A phenylalanine on a loop is the most distinctive residue of this site, which also offers a patch of leucines and several arginines. The target is ribosomal RNA small subunit methyltransferase I from Synergistota, possibly just one domain of it, and the binder is a 90-residue minibinder.

Target sequence: MLYIVPTPVGNLEDMTARAARVLSEADFIACEDTRTSLPLLRRFGITRPLVAYHSFNERGRADSILERLARGESCALISDAGTPGISDPGYELIRRCIEAEIPVTALPGPTAFVPALIVSGLPPYPFLFYGFLPDGMGDRERAIRSVAGLPWTLIFYVSPHKAERHVAHLLELLGDRRAALVREVSKIYEEARRGPLSSIAKSLADGVKGELVLVVEGASADAGGAEGDWMERARELAAAGLSSREVVKTISREYSVSKNEVKTFLFRKDGPDSEGAGDPCDTGRSTT

Starting binder: QELSPEDQEFKDEVISQMRALYEELKREQGKPPPEEEFIFQAFDQAFEYAQEKGDGSDLFNYEKADLEQVELFAEFVDEIGEEIYEELSQ

Co-folded model of the target and the binder:
């Protein structure tokens, strides 16, 4: 059986009793970095054989681990911190185990992004956990744009030495949304910095240390809808046969848009109620 | 500081394995490997050798080592790896 075993993210007291037992009883332990994992395991008196399993040996080592599991050995998979299989090479091993009908179970335990989401002050669901953004600018732009329109809270892992660059890029493409940067999750001196992305980006100019989780507010109906959503809705209401007066009343009530803005949209040259118009009654609201 | 004959034998084998690892990575990549990649893999290889030897070296007995001994082993292996990398990457 393959056990997916969570490890502490910053506080050794977060090691679960079940995690410690499974690590002590497994036939062997697969870890991402033996150098990092050895001190942790010794702290808990764990002396089971270790094998390294990381991106540089993933294919060949996965074959070896699968062969041992197929013979009936048990393996505990750990990562450097938190739960394996989310942002590390463990997914490929898990997938291959499932395909080979080898039993896989994941133990409950510590992870960094859930506590960060909880203390962010942003809506805790729905959310999208993206993980780490790509380091290449083109790929990063595509990644950010792919989630920019979601009305859900967005969660990113951020490396401290990339934080300034990645947060600035998020600010550029998402706009100045509310966010929280949570540093040192689970440690005694855990810090949460809450505010608009612009404030968080500015604070990173002096550098930052420790593990970072960035939680970003989802797209707002007000931010995305002030120009597009209420205009599309206004067109729909007009097409359904509502009078211009009823459209103005309905839209201004349902959206944070003034009646004058709605009137200006409805009666401009190319508005939904405009007929053969060169009419100067389009002299209302300026464009953004 | 002088090592016992058994500890010197362990060190010599680790050095030999690290030289072979460097040449293998260089062959696979068509150029010298990045130092971080070499040091990372060299440690894994040395640790696996230490596990297989068990009580065969006084430098590190995996089953009996405490936290301080584990950290000293890691420092010992990393120093060798850095020296080998500097030598071979010139």
């Amino acid at each position: 059986m393959l056990y997916i075993v969570p490890t502490p993210v910053g506080n050794l007291e977060d090691m679960t009793a079940r995690a410690a037992r499974v690590l002590s009883e497994a036939d062997f332990i697969a870890c991402e970095d033996t150098r990092t994992s050895l001190p942790l395991l010794r702290r808990f008196g764990i002396t089971r054989p270790l094998v390294a399993y990381h991106s540089f040996n993933e294919r060949g080592r996965a074959d070896s681990i699968l062969e041992r599991l197929a013979r009936g050995e048990s393996c505990a998979l750990i990562s450097d911190a938190g739960t394996p299989g989310i942002s590390d090479p463990g997914y490929e091993l898990i997938r291959r185990c499932i395909e080979a009908e080898i039993p896989v179970t994941a133990l409950p335990g510590p992870t960094a992004f859930v506590p960060a989401l909880i203390v962010s002050g942003l809506p805790p669901y729905p959310f999208l956990f993206y993980g780490f953004l790509p380091d290449g600018m083109g790929d990063r732009e595509r990644a950010i744009r792919s989630v920019a329109g979601l009305p859900w809270t967005l969660i990113f892992y951020v490396s401290p030495h990339k934080a300034e660059r990645h947060v600035a890029h998020l600010l550029e493409l998402l706009g100045d949304r509310r966010a929280a940067l949570v540093r040192e999750v689970s440690k005694i001196y855990e810090e949460a910095r809450r505010g608009p992305l612009s404030s968080i980006a500015k604070s990173l100019a002096d550098g930052v240390k420790g593990e970072l989780v960035l939680v970003v507010e989802g797209a707002s109906a007000d931010a995305g809808g002030a120009e597009g959503d209420w205009m599309e809705r206004a067109r729909e209401l007009a097409a359904a046969g509502l009078s211009s007066r009823e459209v103005v009343k309905t839209i201004s009530r349902e959206y944070s848009v003034s009646k004058n803005e709605v009137k200006t949209f409805l009666f401009r040259k190319d508005g939904p109620d405009s007929e053969g118009a060169g009419d100067p009654c389009d002299t209302g609201r300026s464009t953004t | 500081q002088e090592l016992s004959p058994e500890d010197q034998e362990f060190k010599d084998e680790v050095i030999s394995q690290m030289r072979a690892l460097y040449e293998e990575l260089k062959r696979e990549q068509g150029k010298p490997p990045p130092e971080e990649e070499f040091i990372f893999q060299a440690f894994d290889q040395a640790f696996e050798y230490a596990q297989e030897k068990g009580d065969g070296s006084d430098l590190f007995n995996y089953e009996k080592a405490d936290l301080e001994q584990v950290e000293l082993f890691a420092e010992f292996v990393d120093e060798i790896g850095e020296e080998i990398y500097e030598e071979l990457s010139q």

All structures are computed, and each binding change reflects a model's assessment of the interface rather than a measurement. Each candidate is compared with the parent, the best design so far.

## Positions 44, 48 and 65

What does Asp44Asn + Glu48Val + Ala65Leu do? Binder Asp44 hydrogen-bonds to target Thr34 and His54, Glu48 forms a salt bridge with target Arg61, and Ala65's backbone bonds to target Arg42.

Predicted binding is reduced. The candidate has no reliable pose, so its contacts are unknown. Removing two acids near a basic site may contribute.

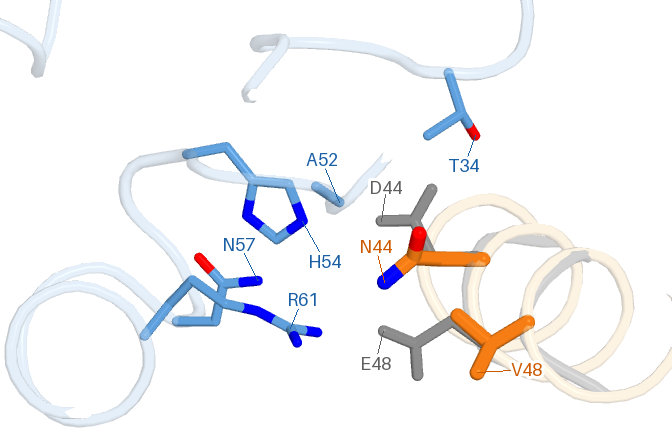
Asp44Asn + Glu48Val overlaid on the parent's pose near Thr34, His54 and Arg61, with old side chains gray, new ones orange and target residues blue. The close-ups each come from a single predicted structure, whose polar contacts are dashed; the discussion ignores those that don't recur across predictions.

## Positions 25 and 41

How does Leu25Ile + Gln41Tyr fare? Binder Leu25 has no lasting target contact, while Gln41 rests against target Phe56.

Predicted affinity increases, making this the new parent. Tyr41 meets target His54 and Phe56. Binder Ile25, Leu21 and Glu24 also reach Phe56, while Glu37 and Phe40 leave it. Enclosing this greasy ring with the first helix probably helps.

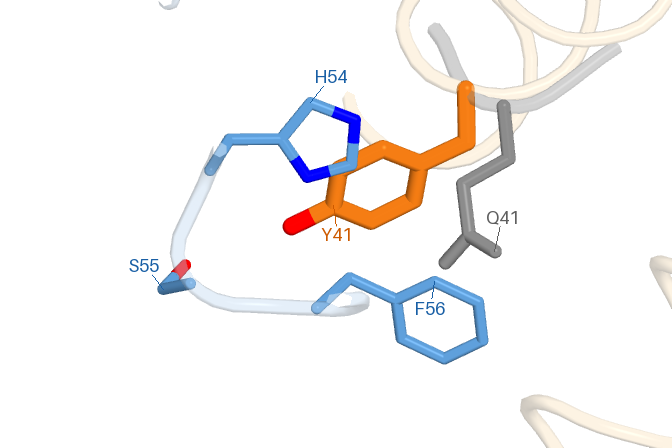
Gln41Tyr beside target His54, Ser55 and Phe56.

## Positions 47 and 67

What follows from Phe47Tyr + Leu67Gln? Binder Phe47 sits against target Thr34, Leu38 and Leu50, and Leu67 against target Pro39 and Arg43.

The candidate is predicted to bind more weakly. Tyr47 keeps the same neighbors, but Gln67 loses Arg43. Both replacements bring polar groups to largely nonpolar contacts, a plausible cost.

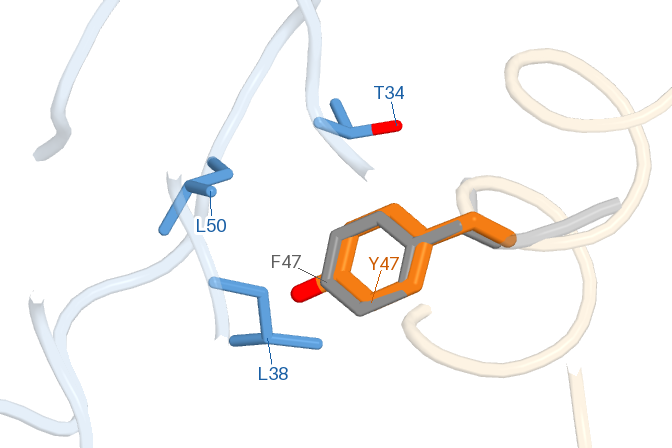
Phe47Tyr with target Thr34, Leu38 and Leu50.

## Positions 48, 51 and 74

How does the complex respond to Glu48Val + Gln51Trp + Ala74Asp? Binder Glu48 pairs with target Arg61 and bonds to the Ala52 backbone. Gln51 bonds to target Leu50's backbone, and Ala74 grazes target Arg35.

Predicted affinity decreases sharply, and no dependable pose emerges. Lost hydrogen bonds or tryptophan's bulk could be responsible.

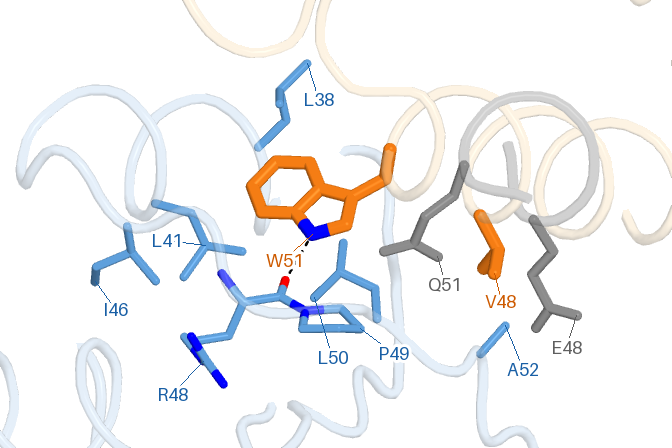
Gln51Trp + Glu48Val near target Pro49, Leu50 and Ala52.

## Positions 40 and 74

What about Phe40Lys + Ala74Ile? Binder Phe40 lies against target Asp33 and His54, while Ala74 only brushes target Arg35.

Predicted binding is greatly improved, and this candidate becomes the parent. Lys40 contacts target Asp33, Ile74 reaches Pro39, and binder Val70 gains Arg42. Lysine may suit its acidic neighbor, and isoleucine may fill space that alanine leaves empty. Their separate shares are unknown.

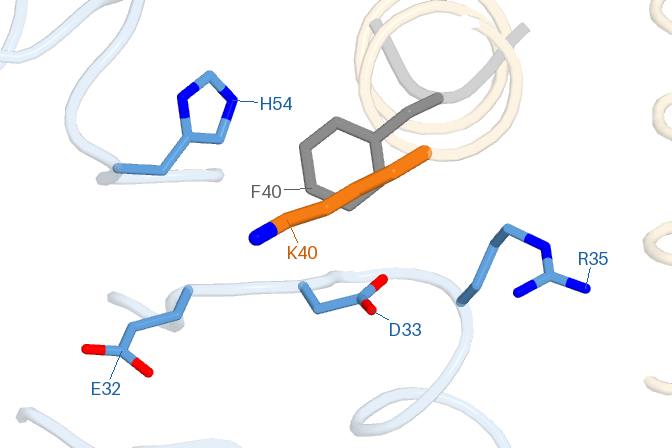
Phe40Lys among target Glu32, Asp33, Arg35 and His54.

## Positions 66 and 78

What is the effect of Asp66Tyr + Asp78Met? Binder Asp66 skims target Arg42, and Asp78 forms a salt bridge with target Arg35.

The pair is predicted to destabilize the complex. Tyr66 remains peripheral, Met78 touches Arg35 without pairing charges, and binder Tyr62 loses its bond to Arg42. Giving up two acids near arginines may be the cost.

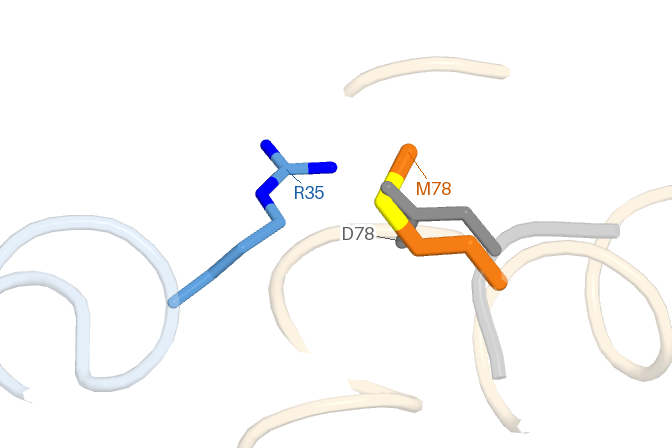
Asp78Met next to target Arg35.

## Positions 40, 48 and 64

Where does Lys40Ala + Glu48Arg + Lys64Arg lead? Binder Lys40 touches target Asp33, Glu48 pairs with target Arg61, and Lys64 grazes target Arg42.

Predicted binding is essentially unchanged, so the parent stays. Ala40 hardly reaches Asp33, Arg64 makes no stable contact, and Arg48 lies against the like-charged Arg61. Binder Asp44 takes over the salt bridge, perhaps compensating.

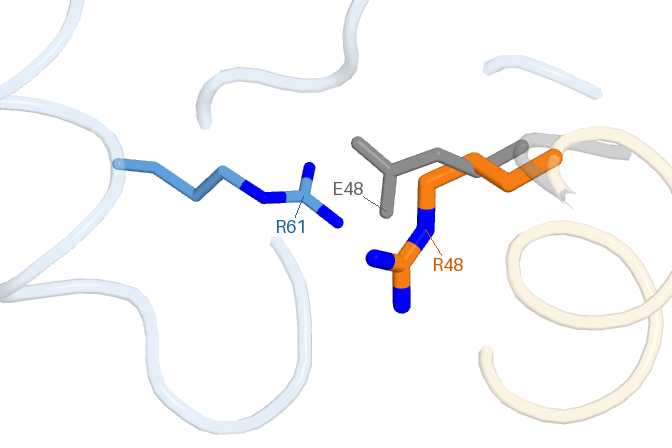
Glu48Arg beside target Arg61.

## Positions 28 and 65

What happens with Glu28Lys + Ala65Pro? Binder Glu28 lightly touches target Phe56, and Ala65's backbone hydrogen-bonds to target Arg42.

Predicted affinity decreases. Lys28 settles against Phe56, but Pro65 loses the hydrogen bond, and binder Tyr62 stops packing against target Thr47 and Arg48. Proline's rigid ring may distort this binder loop.

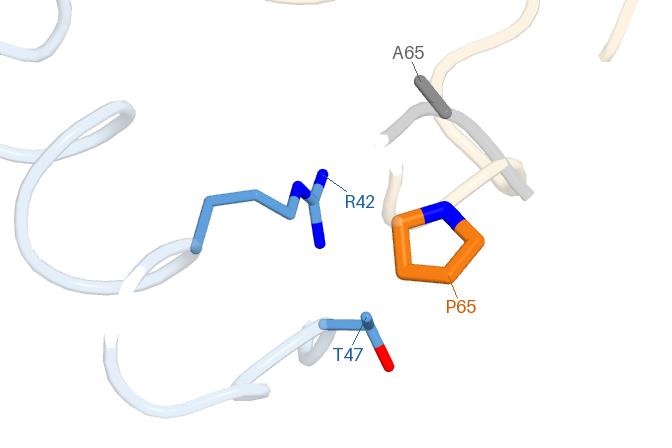
Ala65Pro near target Arg42 and Thr47, with the parent overlaid on the new pose.

## Positions 43, 48 and 62

How does Phe43Tyr + Glu48Leu + Tyr62Arg compare? Binder Phe43 contacts target Thr34 and Arg35, and Glu48 pairs with target Arg61. Tyr62 lies against target Leu38, Arg42, Thr47 and Arg48.

Weaker binding is predicted. Tyr43 keeps its neighbors, and Leu48 cedes the salt bridge to binder Asp44. Arg62 retains the backbone bond to Arg42 but leaves Leu38. Trading a well-seated ring for positive charge among arginines is a likely penalty.

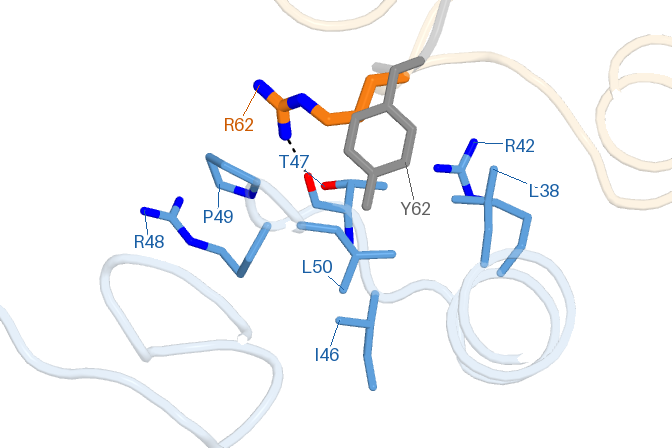
Tyr62Arg among target Leu38, Arg42, Thr47, Arg48 and Pro49.

## Positions 41 and 74

What comes of Tyr41Phe + Ile74Gln? Binder Tyr41 touches target His54 and Phe56, while Ile74 covers target Pro39.

Predicted binding is reduced. Phe41 keeps both contacts. Gln74 bonds to target Arg35's backbone instead of covering Pro39, which binder Val70 also leaves. This suggests that nonpolar cover matters more here than an added hydrogen bond.

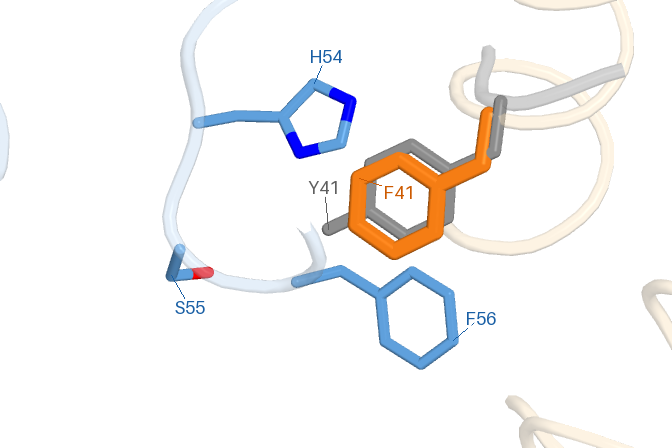
Tyr41Phe with target His54, Ser55 and Phe56.

## Positions 43, 47 and 78

What does Phe43Gln + Phe47Leu + Asp78Glu change? Binder Phe43 meets target Thr34 and Arg35, Phe47 meets Thr34, Leu38 and Leu50, and Asp78 pairs with Arg35.

The candidate is predicted to bind more tightly and becomes the parent. Gln43 touches Arg35, Leu47 keeps all three neighbors, and Glu78 loses steady contact. Binder Lys40 now bonds to the backbones of target Glu32 and His54. Smaller side chains may let the second helix settle, outweighing the lost salt bridge.

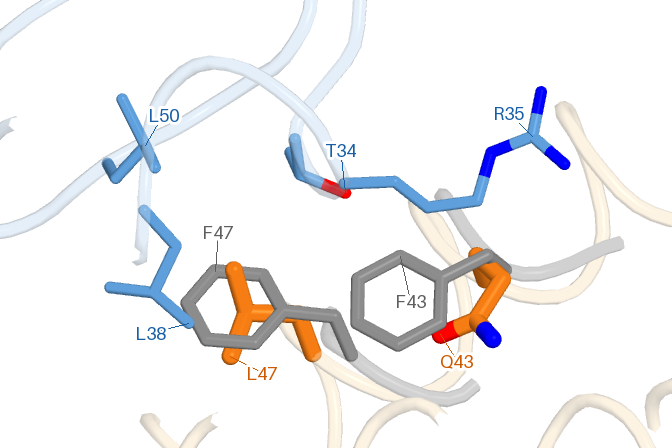
Phe47Leu + Phe43Gln against target Thr34, Arg35, Leu38 and Leu50.

## Positions 62 and 67

How does Tyr62Ser + Leu67Glu perform? Binder Tyr62 rests on target Leu38, Arg42 and Arg48, and Leu67 on target Pro39 and Arg43.

These replacements are predicted to destabilize the complex. Glu67 gains a salt bridge with Arg43, but Ser62 keeps only its backbone bond to Arg42. The new charge pair apparently cannot make up for the ring's packing.

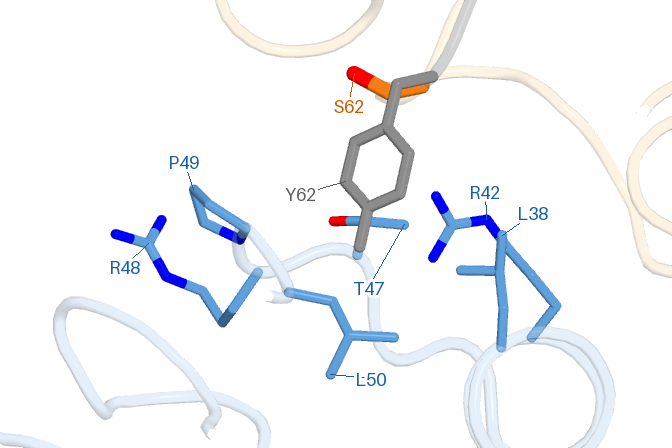
Tyr62Ser near target Leu38, Arg42 and Arg48.

## Positions 47 and 67 revisited

What results from Leu47Met + Leu67Tyr? Binder Leu47 contacts target Thr34, Leu38 and Leu50, while Leu67 spans target Pro39 and Arg43.

Predicted affinity falls. Met47 loses Leu50, and Tyr67 loses Pro39, which binder Glu71 now touches. Leucine's compact, branched shape seems to fit these surfaces better.

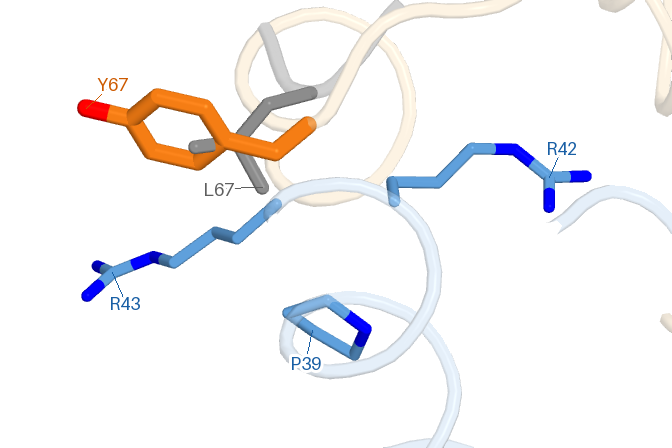
Leu67Tyr beside target Pro39, Arg42 and Arg43.

## Positions 24 and 40

What does Glu24Arg + Lys40Ile bring? Binder Glu24 lies against target Phe56. Lys40 bonds to the target backbone at Glu32 and His54 and touches Asp33 and Arg35.

Predicted binding is reduced. Arg24 still meets Phe56, but Ile40 only brushes Asp33 and Arg35. The lost bonds probably matter in this parent, although alanine was tolerated before they formed.

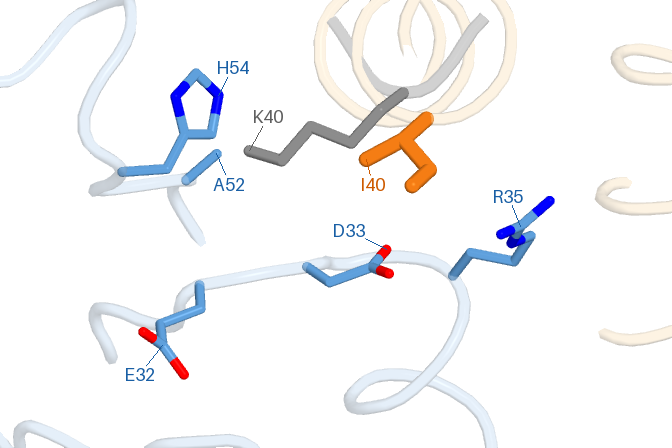
Lys40Ile among target Glu32, Asp33, Arg35 and His54.

## Positions 48 and 67

How does Glu48Val + Leu67Ala turn out? Binder Glu48 pairs with target Arg61, and Leu67 covers target Pro39 and Arg43.

The candidate is predicted to bind much more weakly. Val48 has no lasting contact, Ala67 loses Pro39, and binder Val70 leaves target Arg42. Thinner packing probably compounds the loss of the salt bridge.

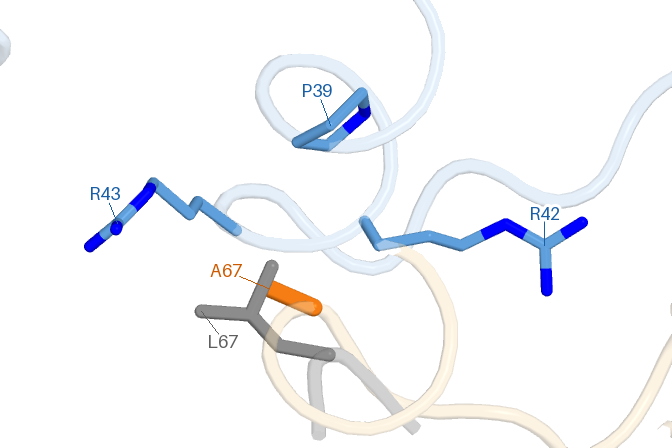
Leu67Ala near target Pro39, Arg42 and Arg43.

## What the target wants

The best design carries Leu25Ile + Phe40Lys + Gln41Tyr + Phe43Gln + Phe47Leu + Ala74Ile + Asp78Glu. Its interface is modelled with confidence, and its predicted binding is greatly improved over the start.

Final binder: QELSPEDQEFKDEVISQMRALYEEIKREQGKPPPEEEFIKYAQDQALEYAQEKGDGSDLFNYEKADLEQVELFIEFVEEIGEEIYEELSQ

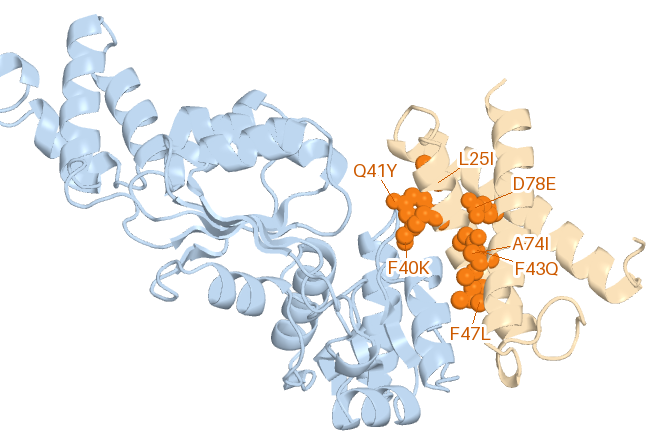
The final complex, with the target pale blue, the binder pale orange and side chains that differ from the start as orange spheres.

Because replacements came in groups, preferences at single positions are inferences. The predictions favor nonpolar cover in three places. Binder Leu21, Ile25 and the Tyr41 ring surround target Phe56. Binder Leu47 fits against target Leu38 and Leu50. Binder Leu67, Val70 and Ile74 cover target Pro39.

In the binder's loop, they favor an aromatic ring at 62 and alanine at 65, both bonding to target Arg42 through their backbones. Along the second helix, they favor Lys40, Asp44 and Gln51 for hydrogen bonds to the target's backbone, Gln43 beside target Arg35, and Glu48 opposite target Arg61. That last charge pair can be lost without a predicted penalty in one candidate, where Asp44 takes it over.

The predictions argue against valine at binder position 48, proline at 65, serine or arginine at 62, and polar side chains at 74. Every candidate that replaces Leu67 also loses predicted affinity, even when it gains a salt bridge.